A methionine on one of the helices stands out at this site, where it lies among phenylalanines, a leucine and a proline, beside a stretch rich in acidic side chains. The target is an HPt domain-containing protein from Algoriphagus, possibly just one domain of it, and the binder is an antibody Fv.

Target: MTNNYPELHQRIAEMSEGDDDFKMELTMAIYNGLQELLQKYQEGHQEQDQVKIQQIRHKVKPTIAMFEFDDLAESLASGKEILESVGFGDQFTSHAEQFLNLVRKAITEVEYLTK

Starting binder: VH: QVQLTESGPGLVAPSQSLSITCTVSGFHFEPKTVHWVRQPPGKGLEWLVVIWLNDFAGYNSALKSRLSISKDNSKSQVFLKMNSLQTDDTAMYYCARGHHMRYWGQGTTLTVSS VL: DIELTQSPATLSVTPGDSVSLSCRASQSSDKSDHWYQQKSHESPRLLIKYATKLESGIPSRFSGSGSGTDFTLSINSVETEDFGMYFCQQQRFFTATFGGGTKLEIK

Folding the sequences together gives this model.
Amino acid sequence: MTNNYPELHQRIAEMSEGDDDFKMELTMAIYNGLQELLQKYQEGHQEQDQVKIQQIRHKVKPTIAMFEFDDLAESLASGKEILESVGFGDQFTSHAEQFLNLVRKAITEVEYLTK
Amino acid sequence: QVQLTESGPGLVAPSQSLSITCTVSGFHFEPKTVHWVRQPPGKGLEWLVVIWLNDFAGYNSALKSRLSISKDNSKSQVFLKMNSLQTDDTAMYYCARGHHMRYWGQGTTLTVSS
Amino acid sequence: DIELTQSPATLSVTPGDSVSLSCRASQSSDKSDHWYQQKSHESPRLLIKYATKLESGIPSRFSGSGSGTDFTLSINSVETEDFGMYFCQQQRFFTATFGGGTKLEIK
């Protein structure tokens, strides 16, 4: 299993402050948030719905920042710039394919921590 | 063991800013998550803001434009600032420690009046 | 944002009665409902976390139940020390919301 976020487990543990129930709640919240990101971003791209893309970007941003998913943050910023400058098209499609792959890898690493 | 003490100005005029401090003390102290909660006289609890170990902050959306939170770990203090006070900001202000707010201070009263 | 509606606003009972206090959320949550007690002139006290988990030192006559949008705090055989305010609280995306409270008072 590739470890793209080697400090993620420790960060979740530190924020849980020794509460195993909260550690699981936090891990599941991250997992569910990334799953929703994957679903809504893909839907927004397929439907050419800029509002849906903007809404899910806004909703997930605190989670991305708090747990330092820096590659996702950089890719989200790039996607925003593409939509605002040229809109949907080949450039955004290429970005979306790369972004969704990053999201799937993040989901896999977080899912491993739920076990 | 863990103790929290709020300190603030007591009385402030409308349109001014509130600045209150939560001092966390106790045996075996470690930095933890801290919340601010207020309670107007005779009313319920209103959650305001949280600051986490990594300085990430979450805000009550209705009040976010007027709130800021920071901390000084070397002094075990957390600072709440609220701008543009009005009379309906009159309340008891509590700090609470832990992700489930297990430890509470005794509160400090803020009155906003001319 | 999430809104929490507590009912009833006031509950008048005789010691020894058993009671249930309701908390309804505007959005579903995964048992992130917590309960606090506040006696007159005191700071709030955590009673129940995660809908059903009794906090250490809290008497066993207190219990919590529910999931989704509907949560209940139950007190089996109310004692005179139980009178006061009860608040439900939920967390979402590292923010929190309190319900409006239920006053438990002597009849």

All structures and outcomes here are computed from models of the interface, not measured. Binder residues are marked HC (heavy chain) or LC (light chain) and numbered sequentially along each chain; unmarked residues belong to the target. Each variant is built on, and compared with, the template, the best design so far.

From what the model says, HC Leu53Met likely has no real effect on binding. Both side chains rest against Glu14 from CDR-H2, so one flexible hydrophobic group seems to stand in for the other. The template stays.

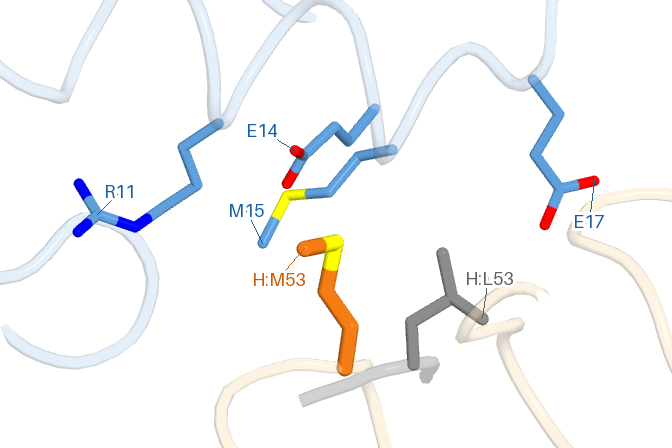
HC Leu53Met near Arg11, Glu14, Met15 and Glu17, with the old side chain gray, the new one orange and target residues blue. Only one of the repeated predictions is pictured each time, with dashes for its possible hydrogen bonds; the text goes by what most predictions agree on, which may be fewer bonds.

When HC Lys32Tyr/LC Gln91Leu is applied, predicted binding strengthens. In CDR-H1, the lysine only grazes Glu17, whereas the tyrosine lays a broad ring against it. LC 91 makes no lasting contact either way, but nearby LC Phe93 gains Phe22, Glu25 and Leu26. Neither swap can be credited alone, and both enter the template.

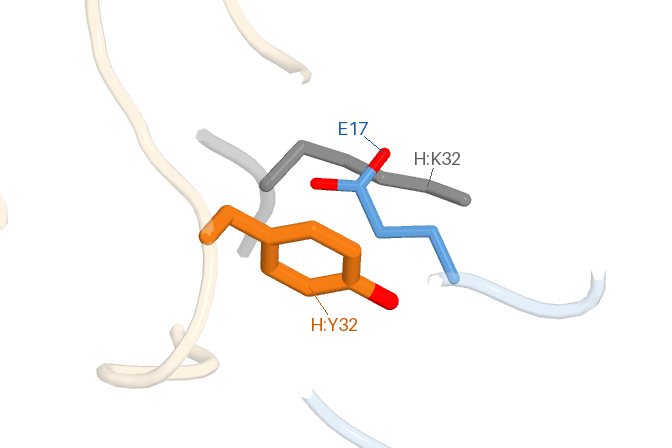
HC Lys32Tyr beside Glu17.

Per the model, binding after HC Asn54Phe/HC His100Thr/LC Phe93Met moves sharply downward. In the template, HC Asn54 skims Met66, HC His100 leans on Phe22, and LC Phe93 covers Phe22, Glu25, Leu26 and Ala29. The variant cannot be placed reliably, so its contacts cannot identify a culprit.

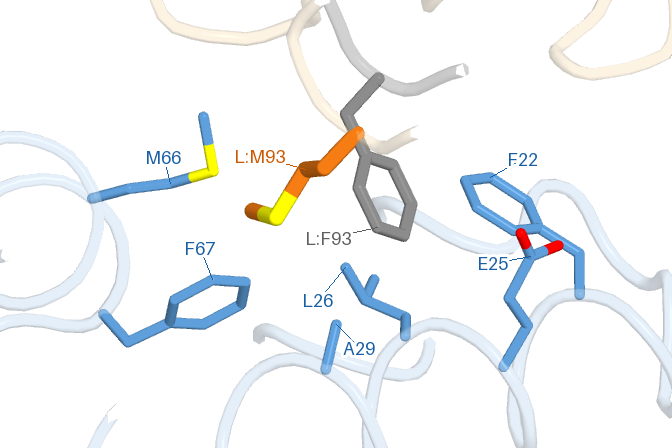
LC Phe93Met among Phe22, Glu25, Leu26, Ala29, Met66 and Phe67.

Judged against the template, the HC Tyr32Ala/HC Phe56Ile/LC Lys49Tyr variant's predicted hold is far looser. The swaps remove the rings lying against Glu17 and against Pro62, Ala65 and Met66, along with the charge that pairs with Asp19. No dependable pose emerges, and any of these losses could matter.

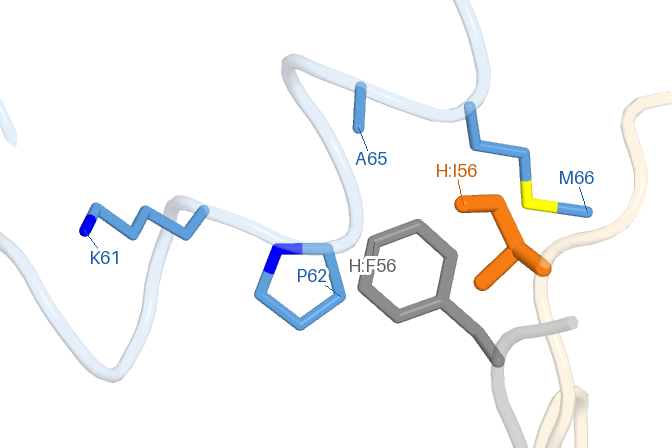
HC Phe56Ile near Lys61, Pro62, Ala65 and Met66.

If the binder undergoes HC Asn54Phe alone, its complex is expected to form much less readily. The small, polar asparagine sits lightly by Arg11, Ala65 and Met66, where a phenyl ring may be hard to accommodate. The pose is again uncertain, and this swap could by itself explain the earlier triple variant containing it.

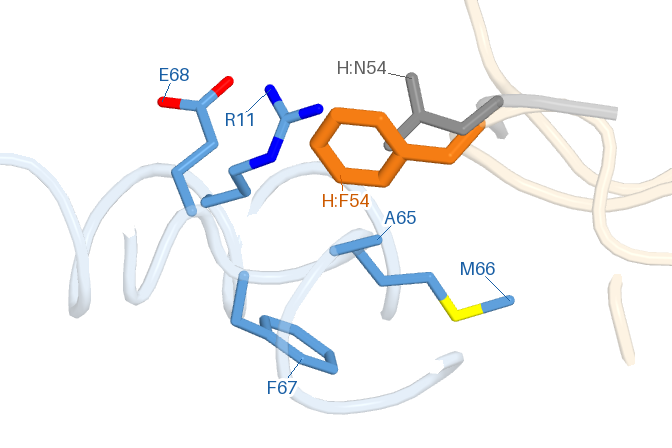
HC Asn54Phe laid onto the template's pose, near Arg11, Ala65, Met66 and Phe67.

The model suggests that HC Leu53Ile/HC Phe56Val/LC Phe93Met enhances binding. HC Ile53 settles against Met15, which the leucine only brushed, and HC Val56 keeps Pro62, Ala65 and Met66 with less bulk. LC Met93 trades Phe22 and Glu25 for Phe67 while keeping Leu26 and Ala29, plausibly a good use of a flexible nonpolar chain. HC Asn54 also regains a hydrogen bond to the Met66 backbone seen in the starting design. The swaps join the template as a group.

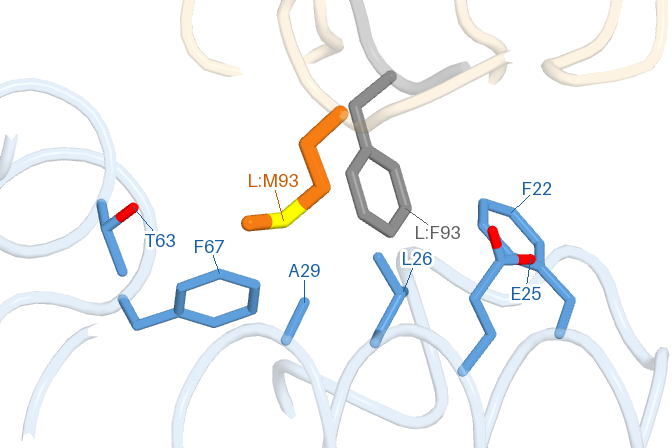
LC Phe93Met among Phe22, Glu25, Leu26, Ala29, Thr63 and Phe67.

When HC Asn54Phe is applied to this new template, modelled binding weakens. The ring finds Arg11 and Met15 but gives up Met66, including the backbone hydrogen bond, which a phenyl group cannot make. Both backgrounds therefore favor asparagine, and it stays.

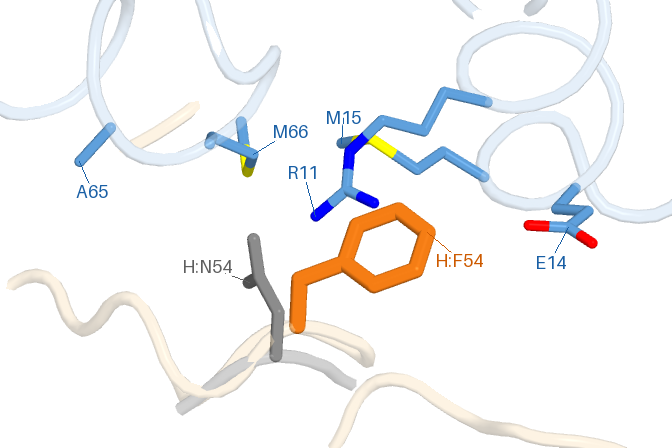
HC Asn54Phe near Arg11, Glu14, Met15, Ala65 and Met66.

Per the model, binding after LC Ser32Asp/LC Phe94Ser drops steeply. Aspartate puts a negative charge where serine hydrogen-bonds to Glu25, inviting repulsion, and the CDR-L3 swap strips the ring from Pro62, Thr63 and Met66. Without a trustworthy pose, both explanations remain inferences.

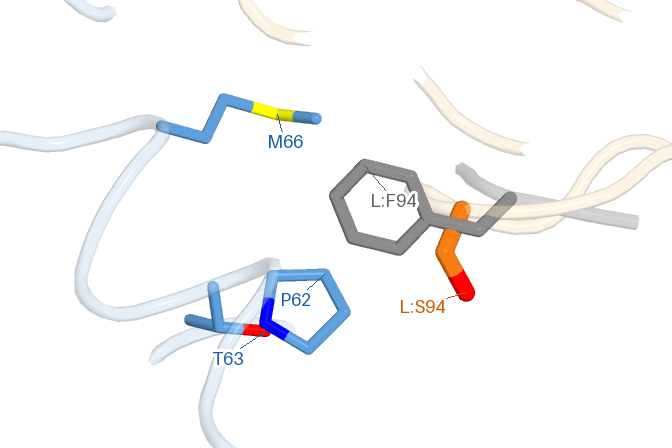
LC Phe94Ser beside Pro62, Thr63 and Met66.

Against the template, the HC His100Thr variant's computed hold is much looser. The CDR-H3 histidine lies against Phe22, while threonine keeps no stable contact with the target. A short, branched side chain probably cannot replace a flat ring against this aromatic partner.

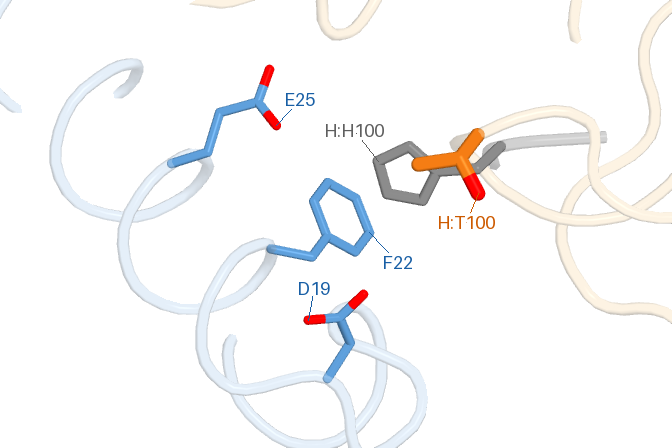
HC His100Thr near Asp19, Phe22 and Glu25.

If the binder undergoes LC Lys49Ile/LC Phe94Tyr, its complex is predicted to form far less readily. Isoleucine forfeits the framework lysine's salt bridge to Asp19, although HC Arg102 picks one up. The tyrosine retains Pro62 and Met66 and adds hydrogen bonds to the Pro62 backbone and Thr63. These contacts do not readily explain so large a fall, and they show that new hydrogen bonds guarantee nothing.

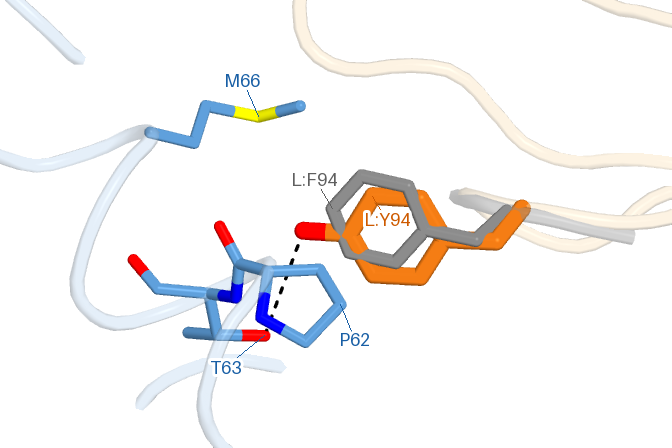
LC Phe94Tyr beside Pro62, Thr63 and Met66.

From what the model says, LC Leu91Tyr/LC Phe94Glu likely diminishes binding greatly. LC Tyr91 reaches Phe22, where the leucine only skimmed Glu25, but LC Glu94 abandons Pro62 and Thr63 and scarcely meets Met66. HC Asn54 loses Met66 too. A carboxylate seems ill suited to this largely nonpolar patch, though the tyrosine may share the blame.

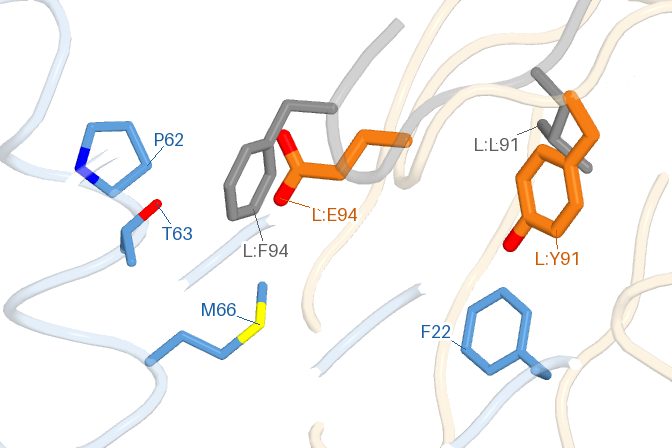
LC Leu91Tyr/LC Phe94Glu with Phe22, Pro62, Thr63 and Met66.

When HC Tyr32Met/LC Phe94Thr is applied, predicted binding weakens severely, and the pose becomes unreliable. HC Tyr32 has no persistent contact in this template, so suspicion falls more on LC 94, where threonine offers little surface to Pro62, Thr63 and Met66.

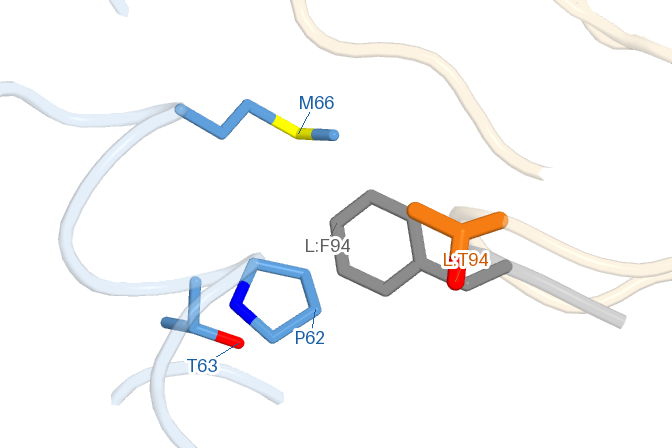
LC Phe94Thr beside Pro62, Thr63 and Met66.

Per the model, binding after HC Val56Leu moves downward. Leucine keeps Ala65 and Met66 but loses Pro62, and neighboring HC Asn54 lets go of Met66. Since the larger phenylalanine also reached Pro62, shape probably matters more here than size alone.

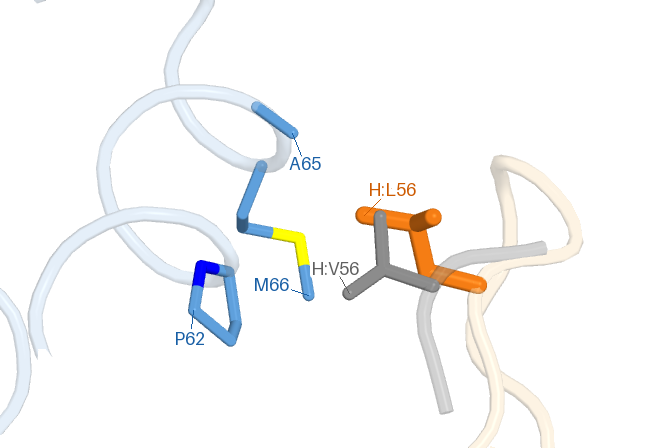
HC Val56Leu beside Pro62, Ala65 and Met66.

Judged against the template, the LC Leu91His variant's modelled hold is far looser. Leucine hardly meets Glu25, and histidine only brushes Phe22 and Glu25, while HC His99 loses its backbone hydrogen bond to Glu17. Direct contacts explain little; perhaps leucine helps support the surrounding loops.

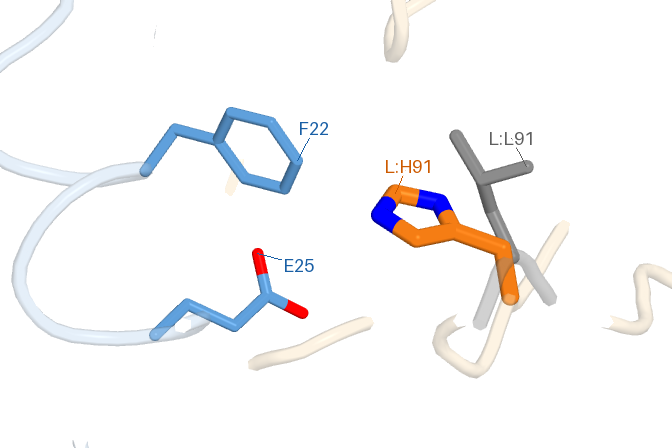
LC Leu91His near Phe22 and Glu25.

If the binder undergoes LC Lys53Arg/LC Leu91Ile/LC Met93Glu, its complex is expected to form much less readily. Arginine preserves the charge facing Asp21, and isoleucine stays nonpolar, but glutamate brings a charge to where methionine meets Leu26, Ala29 and Phe67. That is the likeliest mismatch, though no credible pose is available to check it.

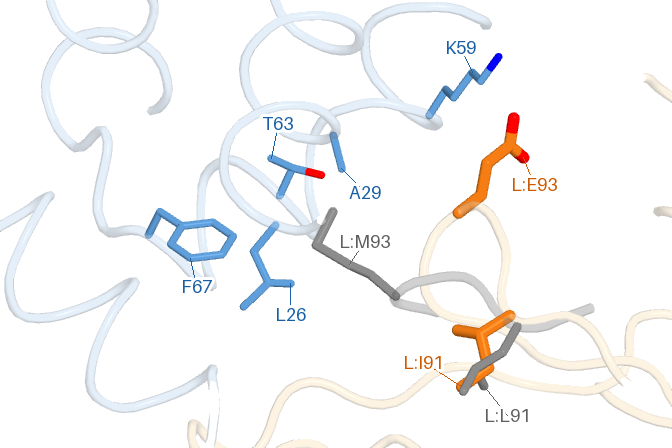
LC Leu91Ile/LC Met93Glu laid onto the template's pose, near Leu26, Ala29, Lys59, Thr63 and Phe67.

By the model's account, HC Pro31Arg likely enhances binding. The proline has no regular contact, and arginine only grazes Glu14 and Glu17, but HC Thr33 gains hydrogen bonds to Glu17 and HC Trp52 reaches Leu26. The benefit may come from positive charge near an acidic surface, or from freeing the CDR-H1 backbone. The swap enters the template.

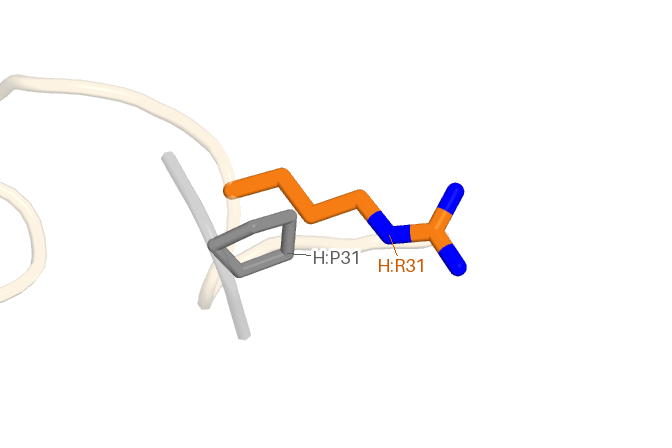
HC Pro31Arg, with no target residue close enough to be drawn.

When HC His99Leu is applied, computed binding weakens. Leucine keeps Phe22 and the backbone hydrogen bond to Glu17, and adds Ser16. Although hydrogen bonds appear elsewhere, HC Trp52, HC Asn54 and HC Val56 lose close contact with Leu26, Met66 and Pro62, respectively. The cost seems to fall on CDR-H2, and histidine stays.

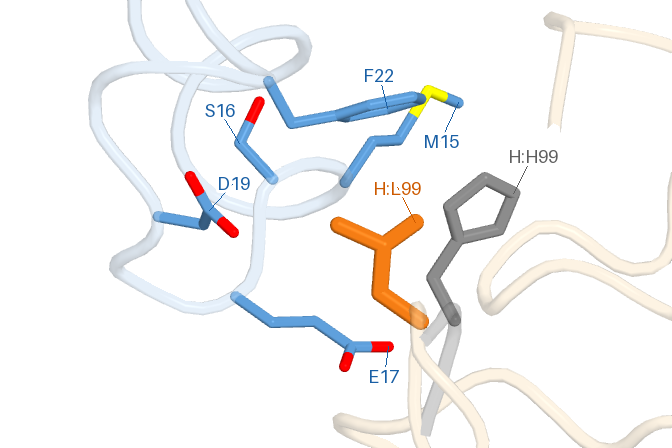
HC His99Leu, with the old binder laid onto the new pose, near Met15, Ser16, Glu17, Asp19 and Phe22.

Per the model, binding after HC Thr33Val/LC Tyr50Phe/LC Phe94Pro falls sharply. The swaps delete the HC Thr33 hydroxyl that bonds to Glu17, the LC Tyr50 hydroxyl that bonds to Glu25 and the Phe22 backbone, and the aromatic ring over Pro62, Thr63 and Met66. The variant has no reliable placement, and the losses cannot be separated.

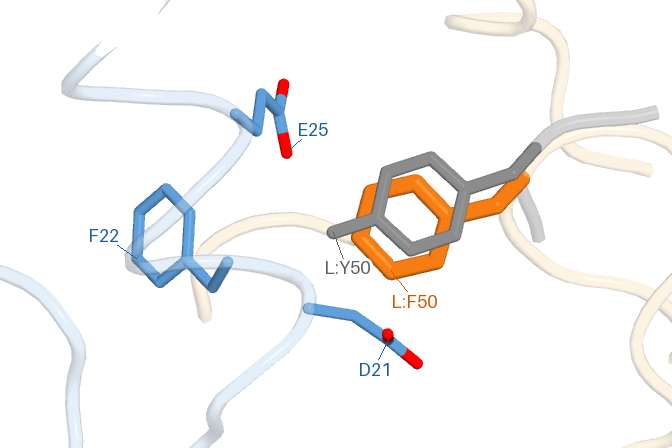
LC Tyr50Phe laid onto the template's pose, beside Asp21, Phe22 and Glu25.

The best design overall carries HC Pro31Arg/Lys32Tyr/Leu53Ile/Phe56Val and LC Gln91Leu/Phe93Met. It is predicted to bind far better than the starting design, with a confidently modelled interface.

Final binder: VH: QVQLTESGPGLVAPSQSLSITCTVSGFHFERYTVHWVRQPPGKGLEWLVVIWINDVAGYNSALKSRLSISKDNSKSQVFLKMNSLQTDDTAMYYCARGHHMRYWGQGTTLTVSS VL: DIELTQSPATLSVTPGDSVSLSCRASQSSDKSDHWYQQKSHESPRLLIKYATKLESGIPSRFSGSGSGTDFTLSINSVETEDFGMYFCQQLRMFTATFGGGTKLEIK

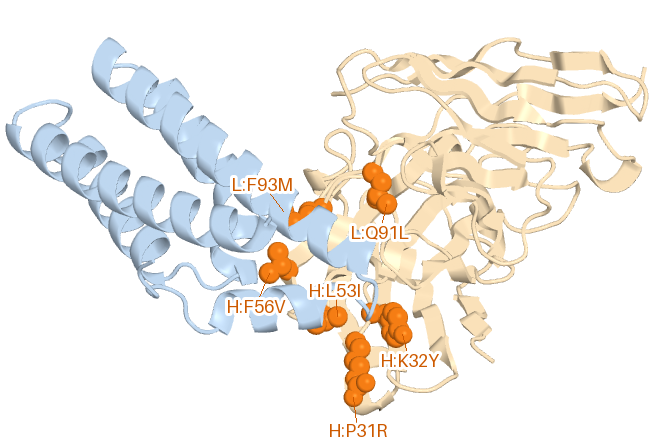
The final complex, with the target pale blue, the binder pale orange and side chains that differ from the start as orange spheres.

The predictions favor a binder that covers the target's nonpolar helical surface with well-fitted side chains. HC Trp52 spans Met15, Phe22, Leu26 and Met66, with HC Ile53 against Met15, HC Val56 against Pro62 and Met66, and LC Met93 against Leu26, Ala29 and Phe67. LC Phe94 covers Pro62, Thr63 and Met66; every variant replacing it fares far worse, though each also carries another swap. Single swaps support histidines at HC 99 and HC 100 against Phe22, asparagine at HC 54 for the Met66 backbone, and leucine over histidine at LC 91.

Along the acidic edge, the predictions favor hydrogen-bond donors and positive charge: HC Thr33 for Glu17, with HC Arg31 and HC Tyr32 nearby, LC Tyr50 for Glu25, and LC Lys49 and LC Lys53 for Asp19 and Asp21. They argue against phenylalanine at HC 54, leucine at HC 56 or HC 99, and threonine at HC 100. More tentatively, they also disfavor acidic residues facing Glu25 or the nonpolar patch, and the loss of hydroxyls that anchor the acidic edge.